# Antibody substitutions against major sperm protein

A histidine, able both to stack against side chains and to form hydrogen bonds, stood out on the β-strand surface that this antibody faced, with a leucine and several charged residues nearby. The target was major sperm protein from Rhabditida, which drives the crawling of nematode sperm, and the binder was an antibody Fv. Every structure and every statement about binding here came from computational prediction, not from measurement.

Target sequence: MSSIPPGDINTQPNAKIVFNAPYDDKHTYHIKIINASGRRIGWAIKTTNMKRLGVDPACGVLDPKEATLMAVSCDAFEFGHEDTNNDRITVEWCNTPEGAAKQFRREWLQGDGMVRRKNLPIEYNP

Starting design: VH: EVTLKESGPALVKPTQTLTLTCTFSGFSLSTSTIRVGWIRQPPGKALEWLANIDAKDKKDYNPSLKNRLTISKDTSKNQVVLTMTNMDPVDTATYYCARLSPGPDDVWGQGTMVTVSS VL: DIQMTQSPSSLSASVGDRVTITCLASEDLEFTLAWYQQKPGKAPKLLIYAGDNLKSGVPSRFSGSGSGTDYTLTISSLQPEDFATYYCQQFYRTPYTFGGGTKVEIK

The prefixes H: and L: mark the binder's heavy and light chains, and residues without a prefix belong to the target. Numbering runs sequentially along each chain and follows no antibody scheme.

In the starting model, the light chain covered His30, Lys32, Ala67 and Leu69, while the heavy chain reached Pro57, Glu66 and Lys102. Each variant made one substitution in the best design so far and was compared with that design.

1. H:Thr33→Lys put a long, positive side chain in CDR-H1, where the threonine had rested against Pro57. Predicted binding was greatly reduced, and the threonine stayed. The variant could not be placed reliably on the target, so its contacts were unknown. Lysine may have been too long for the space, or its charge poorly suited to a nonpolar proline ring.

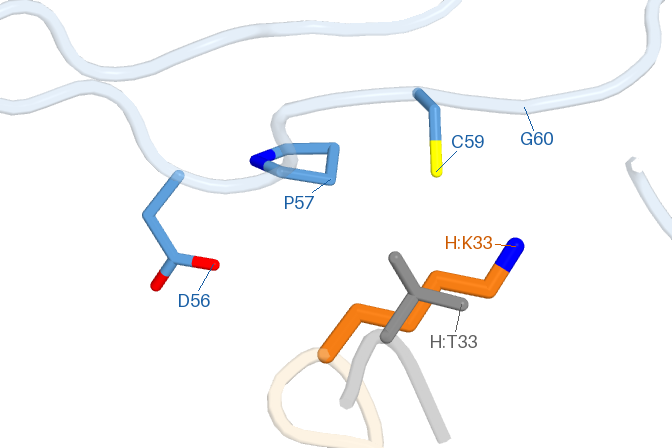
H:Thr33→Lys beside Asp56, Pro57 and Cys59, with the old side chain in gray, the new one in orange and target residues in blue. The close-ups each come from a single predicted structure, whose polar contacts are dashed; only those that persist from model to model count as bonds in the text.

2. L:Ala50→Trp enlarged a CDR-L2 residue that had touched Leu69 and hydrogen-bonded to Lys32 through its backbone. The modelled interaction became much weaker, and the variant was dropped. No dependable arrangement of the complex emerged. With the backbone so close to the target, there was probably room for a methyl group but not for an indole ring.

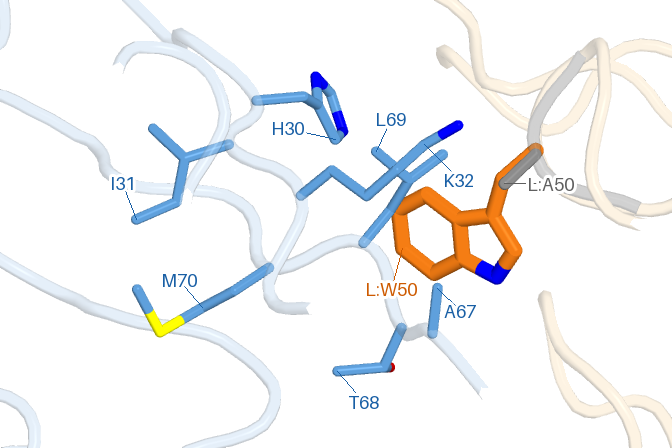
L:Ala50→Trp near Lys32, Ala67 and Leu69, with the variant laid onto the earlier design's pose.

3. L:Tyr49→Thr shortened a framework residue that had lain against Ala67 and formed a hydrogen bond to its backbone. This sharply reduced predicted binding, so tyrosine was kept. The position of the binder became uncertain. Threonine also carries a hydroxyl, but it presumably could neither reach the same backbone group nor replace the ring's surface.

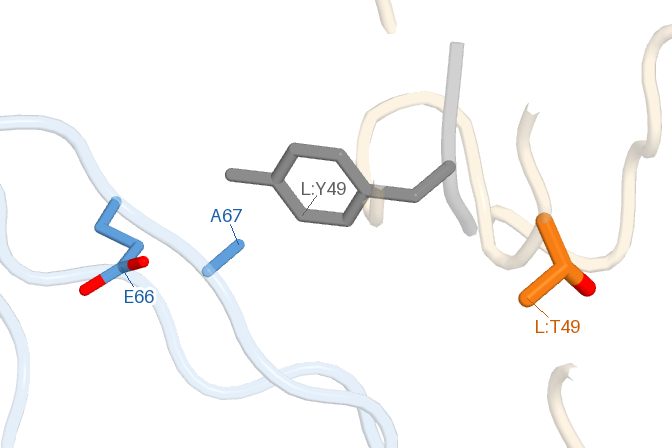
L:Tyr49→Thr with target residues Glu66 and Ala67.

4. L:Glu30→Gly removed a side chain from CDR-L1. The glutamate had contacted Tyr29 and His30, hydrogen-bonding to both the ring and the backbone of the histidine. The result was a far weaker modelled interaction, and the starting design stood. The prediction gave no trustworthy complex. Loss of the side-chain contacts was a likely cause, and glycine may also have loosened the loop.

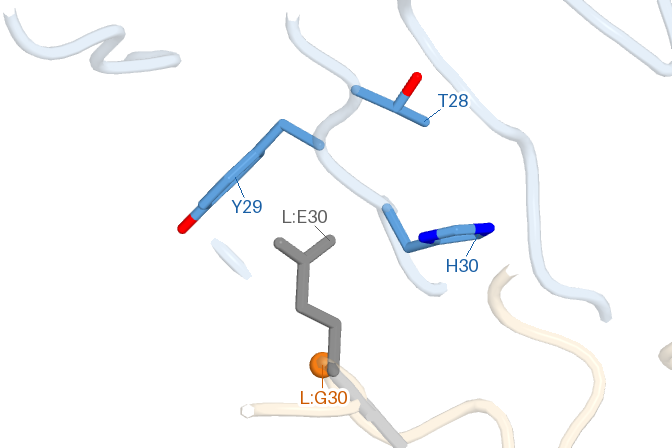
L:Glu30→Gly opposite Thr28, Tyr29 and His30.

5. H:Thr31→Arg changed a CDR-H1 residue that had only grazed Gln103. Predicted binding was reduced by a wide margin, and the substitution was not retained. The variant had no well-defined placement. So light an original contact did not explain a loss this large, although arginine's bulk or charge may have been hard to accommodate.

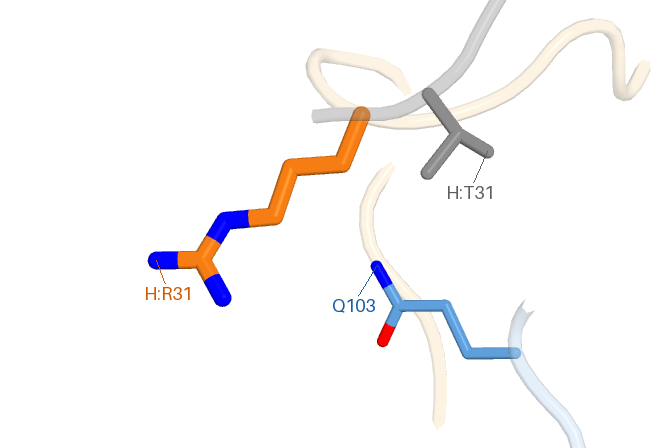
H:Thr31→Arg next to target residue Gln103.

6. H:Thr33→Asn exchanged the threonine lying against Pro57 for a small, neutral amide. The modelled interaction got stronger, and this variant became the best design so far. The asparagine sat against Cys59 and formed a hydrogen bond to its backbone. A compact polar group seemed able to reach the target's main chain here without the length and charge that lysine had brought.

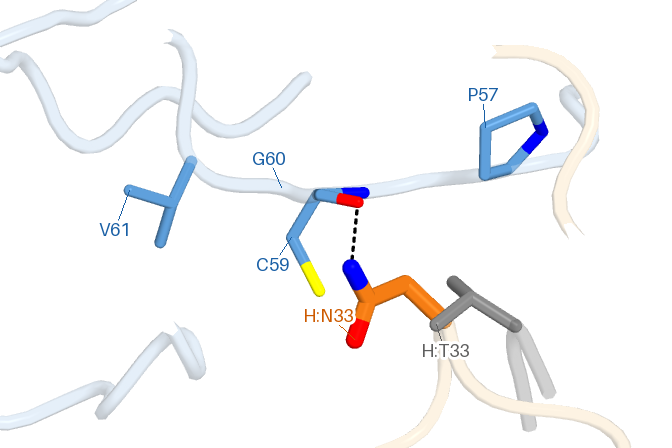
H:Thr33→Asn with Pro57, Cys59, Gly60 and Val61.

7. L:Glu30→Asn, made with H:Asn33 in place, shortened and neutralized the residue that touched His30 and hydrogen-bonded to its ring and backbone. Predicted binding was reduced, so glutamate remained. Asparagine made the same kinds of contact with His30, but elsewhere H:Thr31 lost its contact with Gln103. The shorter side chain may have held the histidine only at the cost of a small adjustment across the interface.

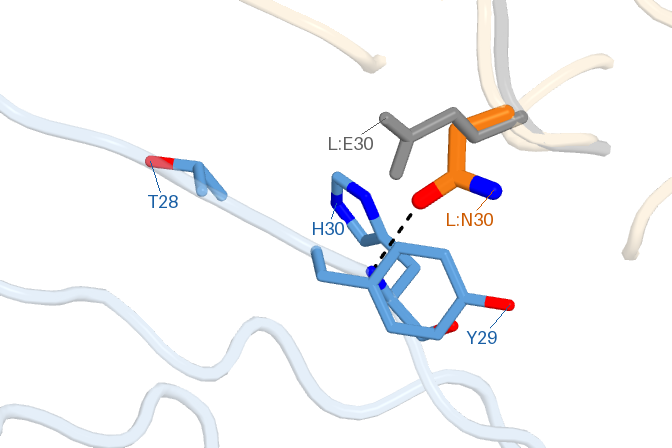
L:Glu30→Asn alongside Thr28, Tyr29 and His30.

8. L:Glu30→Gln removed the charge from the same His30-bonded glutamate while keeping its length. Predicted binding improved, and the substitution was carried forward together with H:Asn33. Glutamine preserved the His30 contacts and added a hydrogen bond to the backbone of Thr28. Its amide can donate hydrogen bonds, which a charged carboxylate cannot, and it probably had the reach that asparagine lacked.

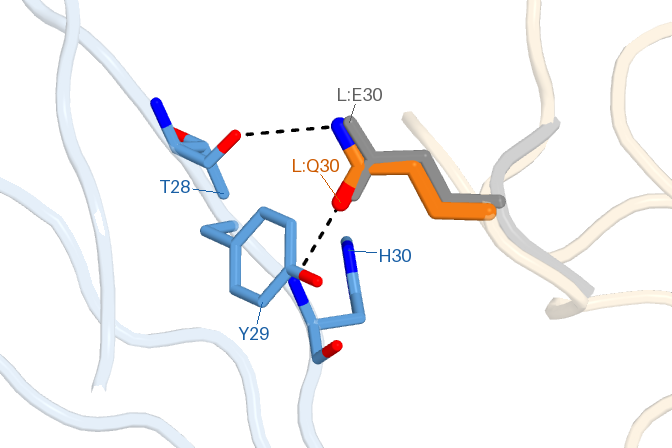
L:Glu30→Gln facing Thr28, Tyr29 and His30.

9. L:Gln30→Arg replaced the amide linking Thr28 and His30 with a longer, positively charged group. The modelled interaction weakened greatly, and glutamine was retained. No credible binding geometry was found. Arginine is a good hydrogen-bond donor, so the result suggested that donating was not enough, and that size, charge or the ability to accept a bond also mattered.

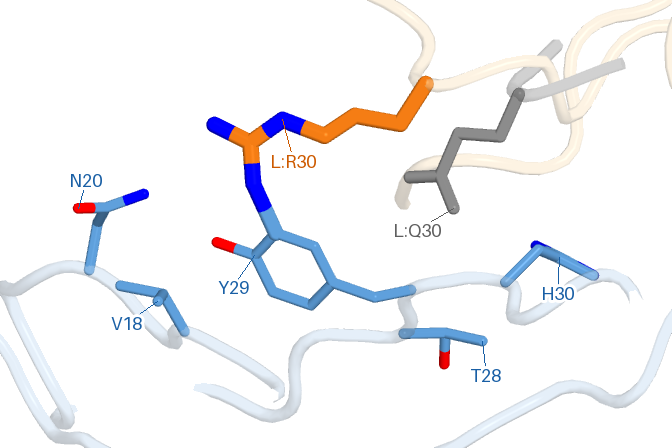
L:Gln30→Arg among Val18, Asn20, Thr28, Tyr29 and His30.

10. H:Arg35→Tyr altered a CDR-H1 residue that formed a salt bridge with Asp56 in the best design so far. A large reduction in predicted binding followed, and the arginine stayed. Tyrosine still reached Asp56, through a hydrogen bond. A neutral hydroxyl was apparently a poor substitute for a positive charge opposite this carboxylate.

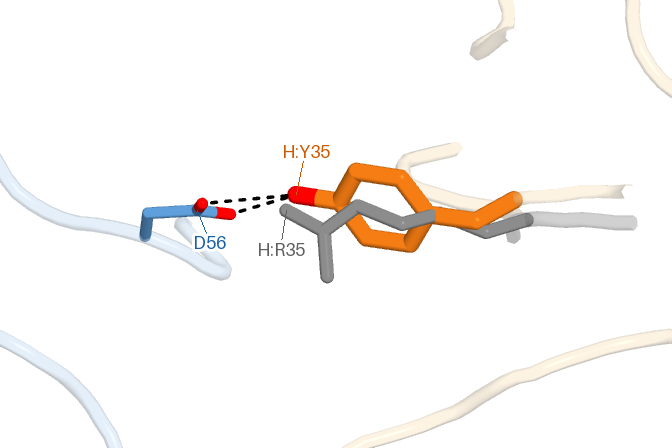
H:Arg35→Tyr with target residue Asp56.

11. L:Tyr49→Arg put a flexible cation in place of the ring that covered Ala67 and hydrogen-bonded to its backbone. The modelled interaction was much weaker, and the variant was set aside. The complex was too uncertain for contacts to be assigned. Since neither a short hydroxyl-bearing residue nor a long donor had served here, the site probably favored tyrosine's combination of a flat ring and a polar tip.

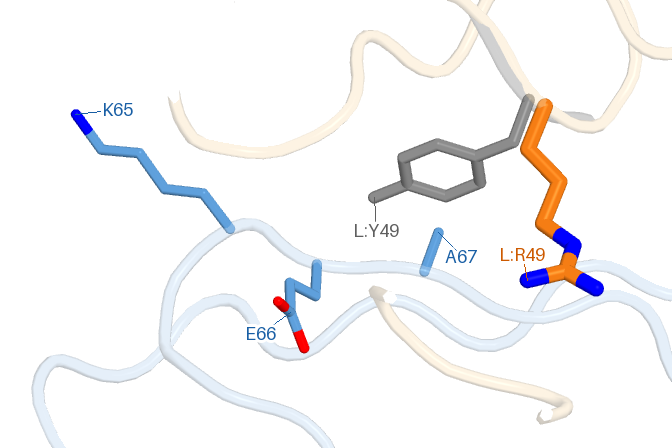
L:Tyr49→Arg near Lys65, Glu66 and Ala67, with the variant superimposed on the earlier design's pose.

12. L:Thr32→Trp introduced a large aromatic group where the CDR-L1 threonine had nestled against His30 and Leu69. Predicted binding was severely reduced, leaving the best design so far unchanged. The binder found no convincing position. Tryptophan can pair well with either target residue in principle, but as at L:Ala50, the space beside Leu69 was probably too tight.

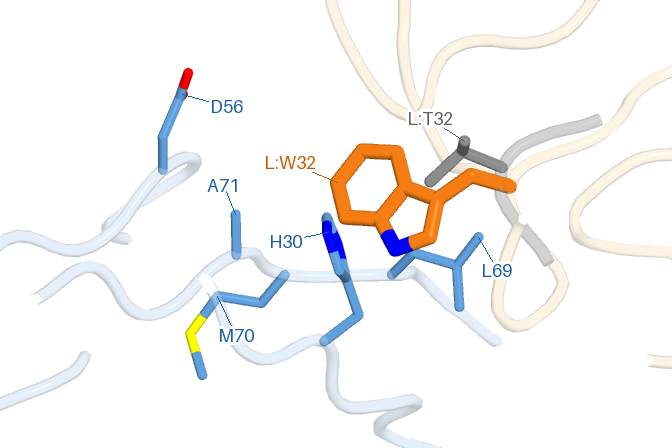
L:Thr32→Trp with His30, Asp56, Leu69 and Ala71.

13. H:Asp105→Tyr removed a CDR-H3 charge that had formed a salt bridge with Lys102 while lying close to the similarly charged Glu66. The modelled interaction became far weaker, and aspartate was kept. No reliable model of the new contacts was obtained. Any relief from repulsion by Glu66 seemed to be outweighed by the lost salt bridge, the added bulk, or both.

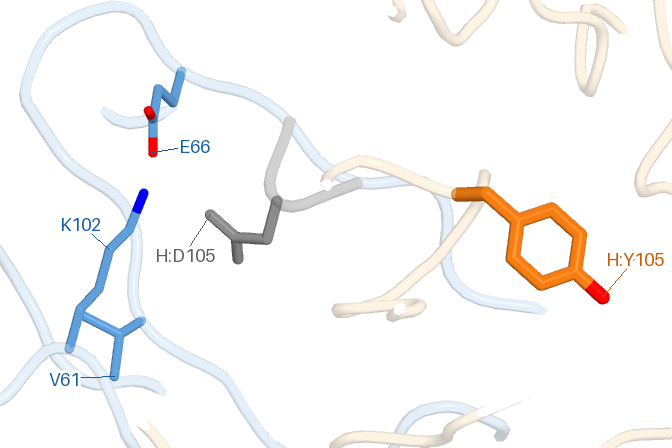
H:Asp105→Tyr near Val61, Glu66 and Lys102, with the variant laid onto the earlier design's pose.

14. L:Phe31→Tyr added a hydroxyl to the CDR-L1 ring that leaned on Leu69. Predicted binding was greatly reduced, and phenylalanine remained. The binder shifted on the target, the tyrosine made no consistent contact, and neighboring L:Thr32 lost touch with Leu69. The hydroxyl may have lacked either room or a polar partner in the original arrangement.

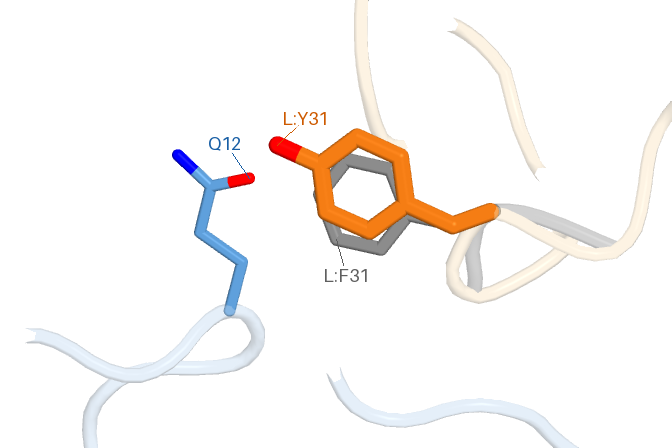
L:Phe31→Tyr with target residue Gln12, showing the old binder laid onto the new pose.

15. L:Gln30→Met swapped the amide that hydrogen-bonded to Thr28 and His30 for a nonpolar side chain of similar size. This made the modelled interaction much weaker, and the substitution was discarded. The prediction did not settle on a dependable complex. Methionine offered reach without an amide, which suggested that this position relied on hydrogen bonding as well as on filling space.

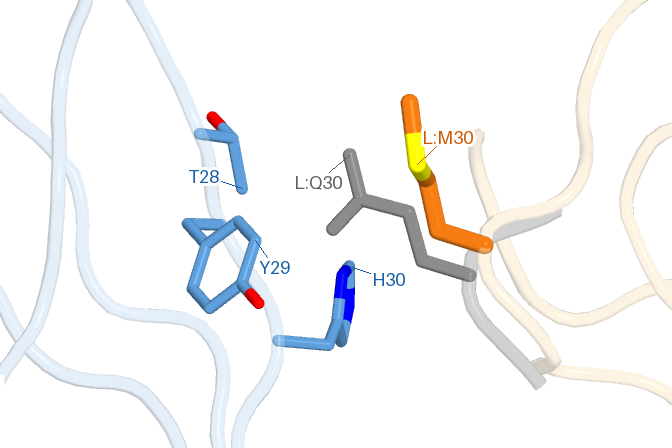
L:Gln30→Met beside Thr28, Tyr29 and His30, with the variant superimposed on the earlier design's pose.

The best design overall was variant 8, which combined H:Thr33→Asn and L:Glu30→Gln. Its predicted binding was greatly improved over the start, although the interface was modelled with only moderate confidence. In this model H:Asn33 lay against Pro57 and Cys59 without the backbone hydrogen bond seen in variant 6, so that bond was an uncertain explanation for its benefit.

Final design: VH: EVTLKESGPALVKPTQTLTLTCTFSGFSLSTSNIRVGWIRQPPGKALEWLANIDAKDKKDYNPSLKNRLTISKDTSKNQVVLTMTNMDPVDTATYYCARLSPGPDDVWGQGTMVTVSS VL: DIQMTQSPSSLSASVGDRVTITCLASEDLQFTLAWYQQKPGKAPKLLIYAGDNLKSGVPSRFSGSGSGTDYTLTISSLQPEDFATYYCQQFYRTPYTFGGGTKVEIK

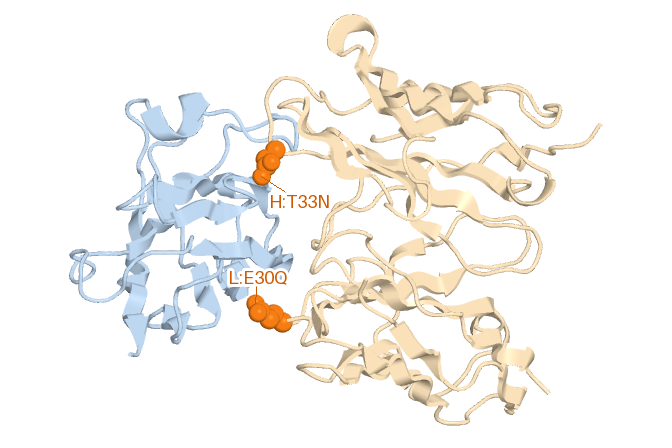
The whole final complex, with the target in pale blue, the binder in pale orange and the side chains that differ from the start as orange spheres.

Taken together, the predictions favored neutral amides of suitable length at two places: glutamine at L:30, which spanned His30 and the Thr28 backbone, and asparagine at H:33, beside Pro57 and Cys59. Around Leu69 they preferred the nonpolar ring of L:Phe31 with small residues at L:32 and L:50, and at Ala67 they preferred the ring and hydroxyl of L:Tyr49. They also favored keeping the charge pairs of H:Arg35 with Asp56 and H:Asp105 with Lys102. The final model had further contacts whose importance went untested, including L:Asp52 and L:Asn53 with Lys32, and L:Tyr92 with His30. The predictions argued against tryptophan or an added ring hydroxyl beside Leu69, against trading either tested salt bridge for tyrosine, and against a shortened or nonpolar residue at L:30. Long, positive side chains were disfavored wherever they were introduced, at H:31, H:33, L:30 and L:49.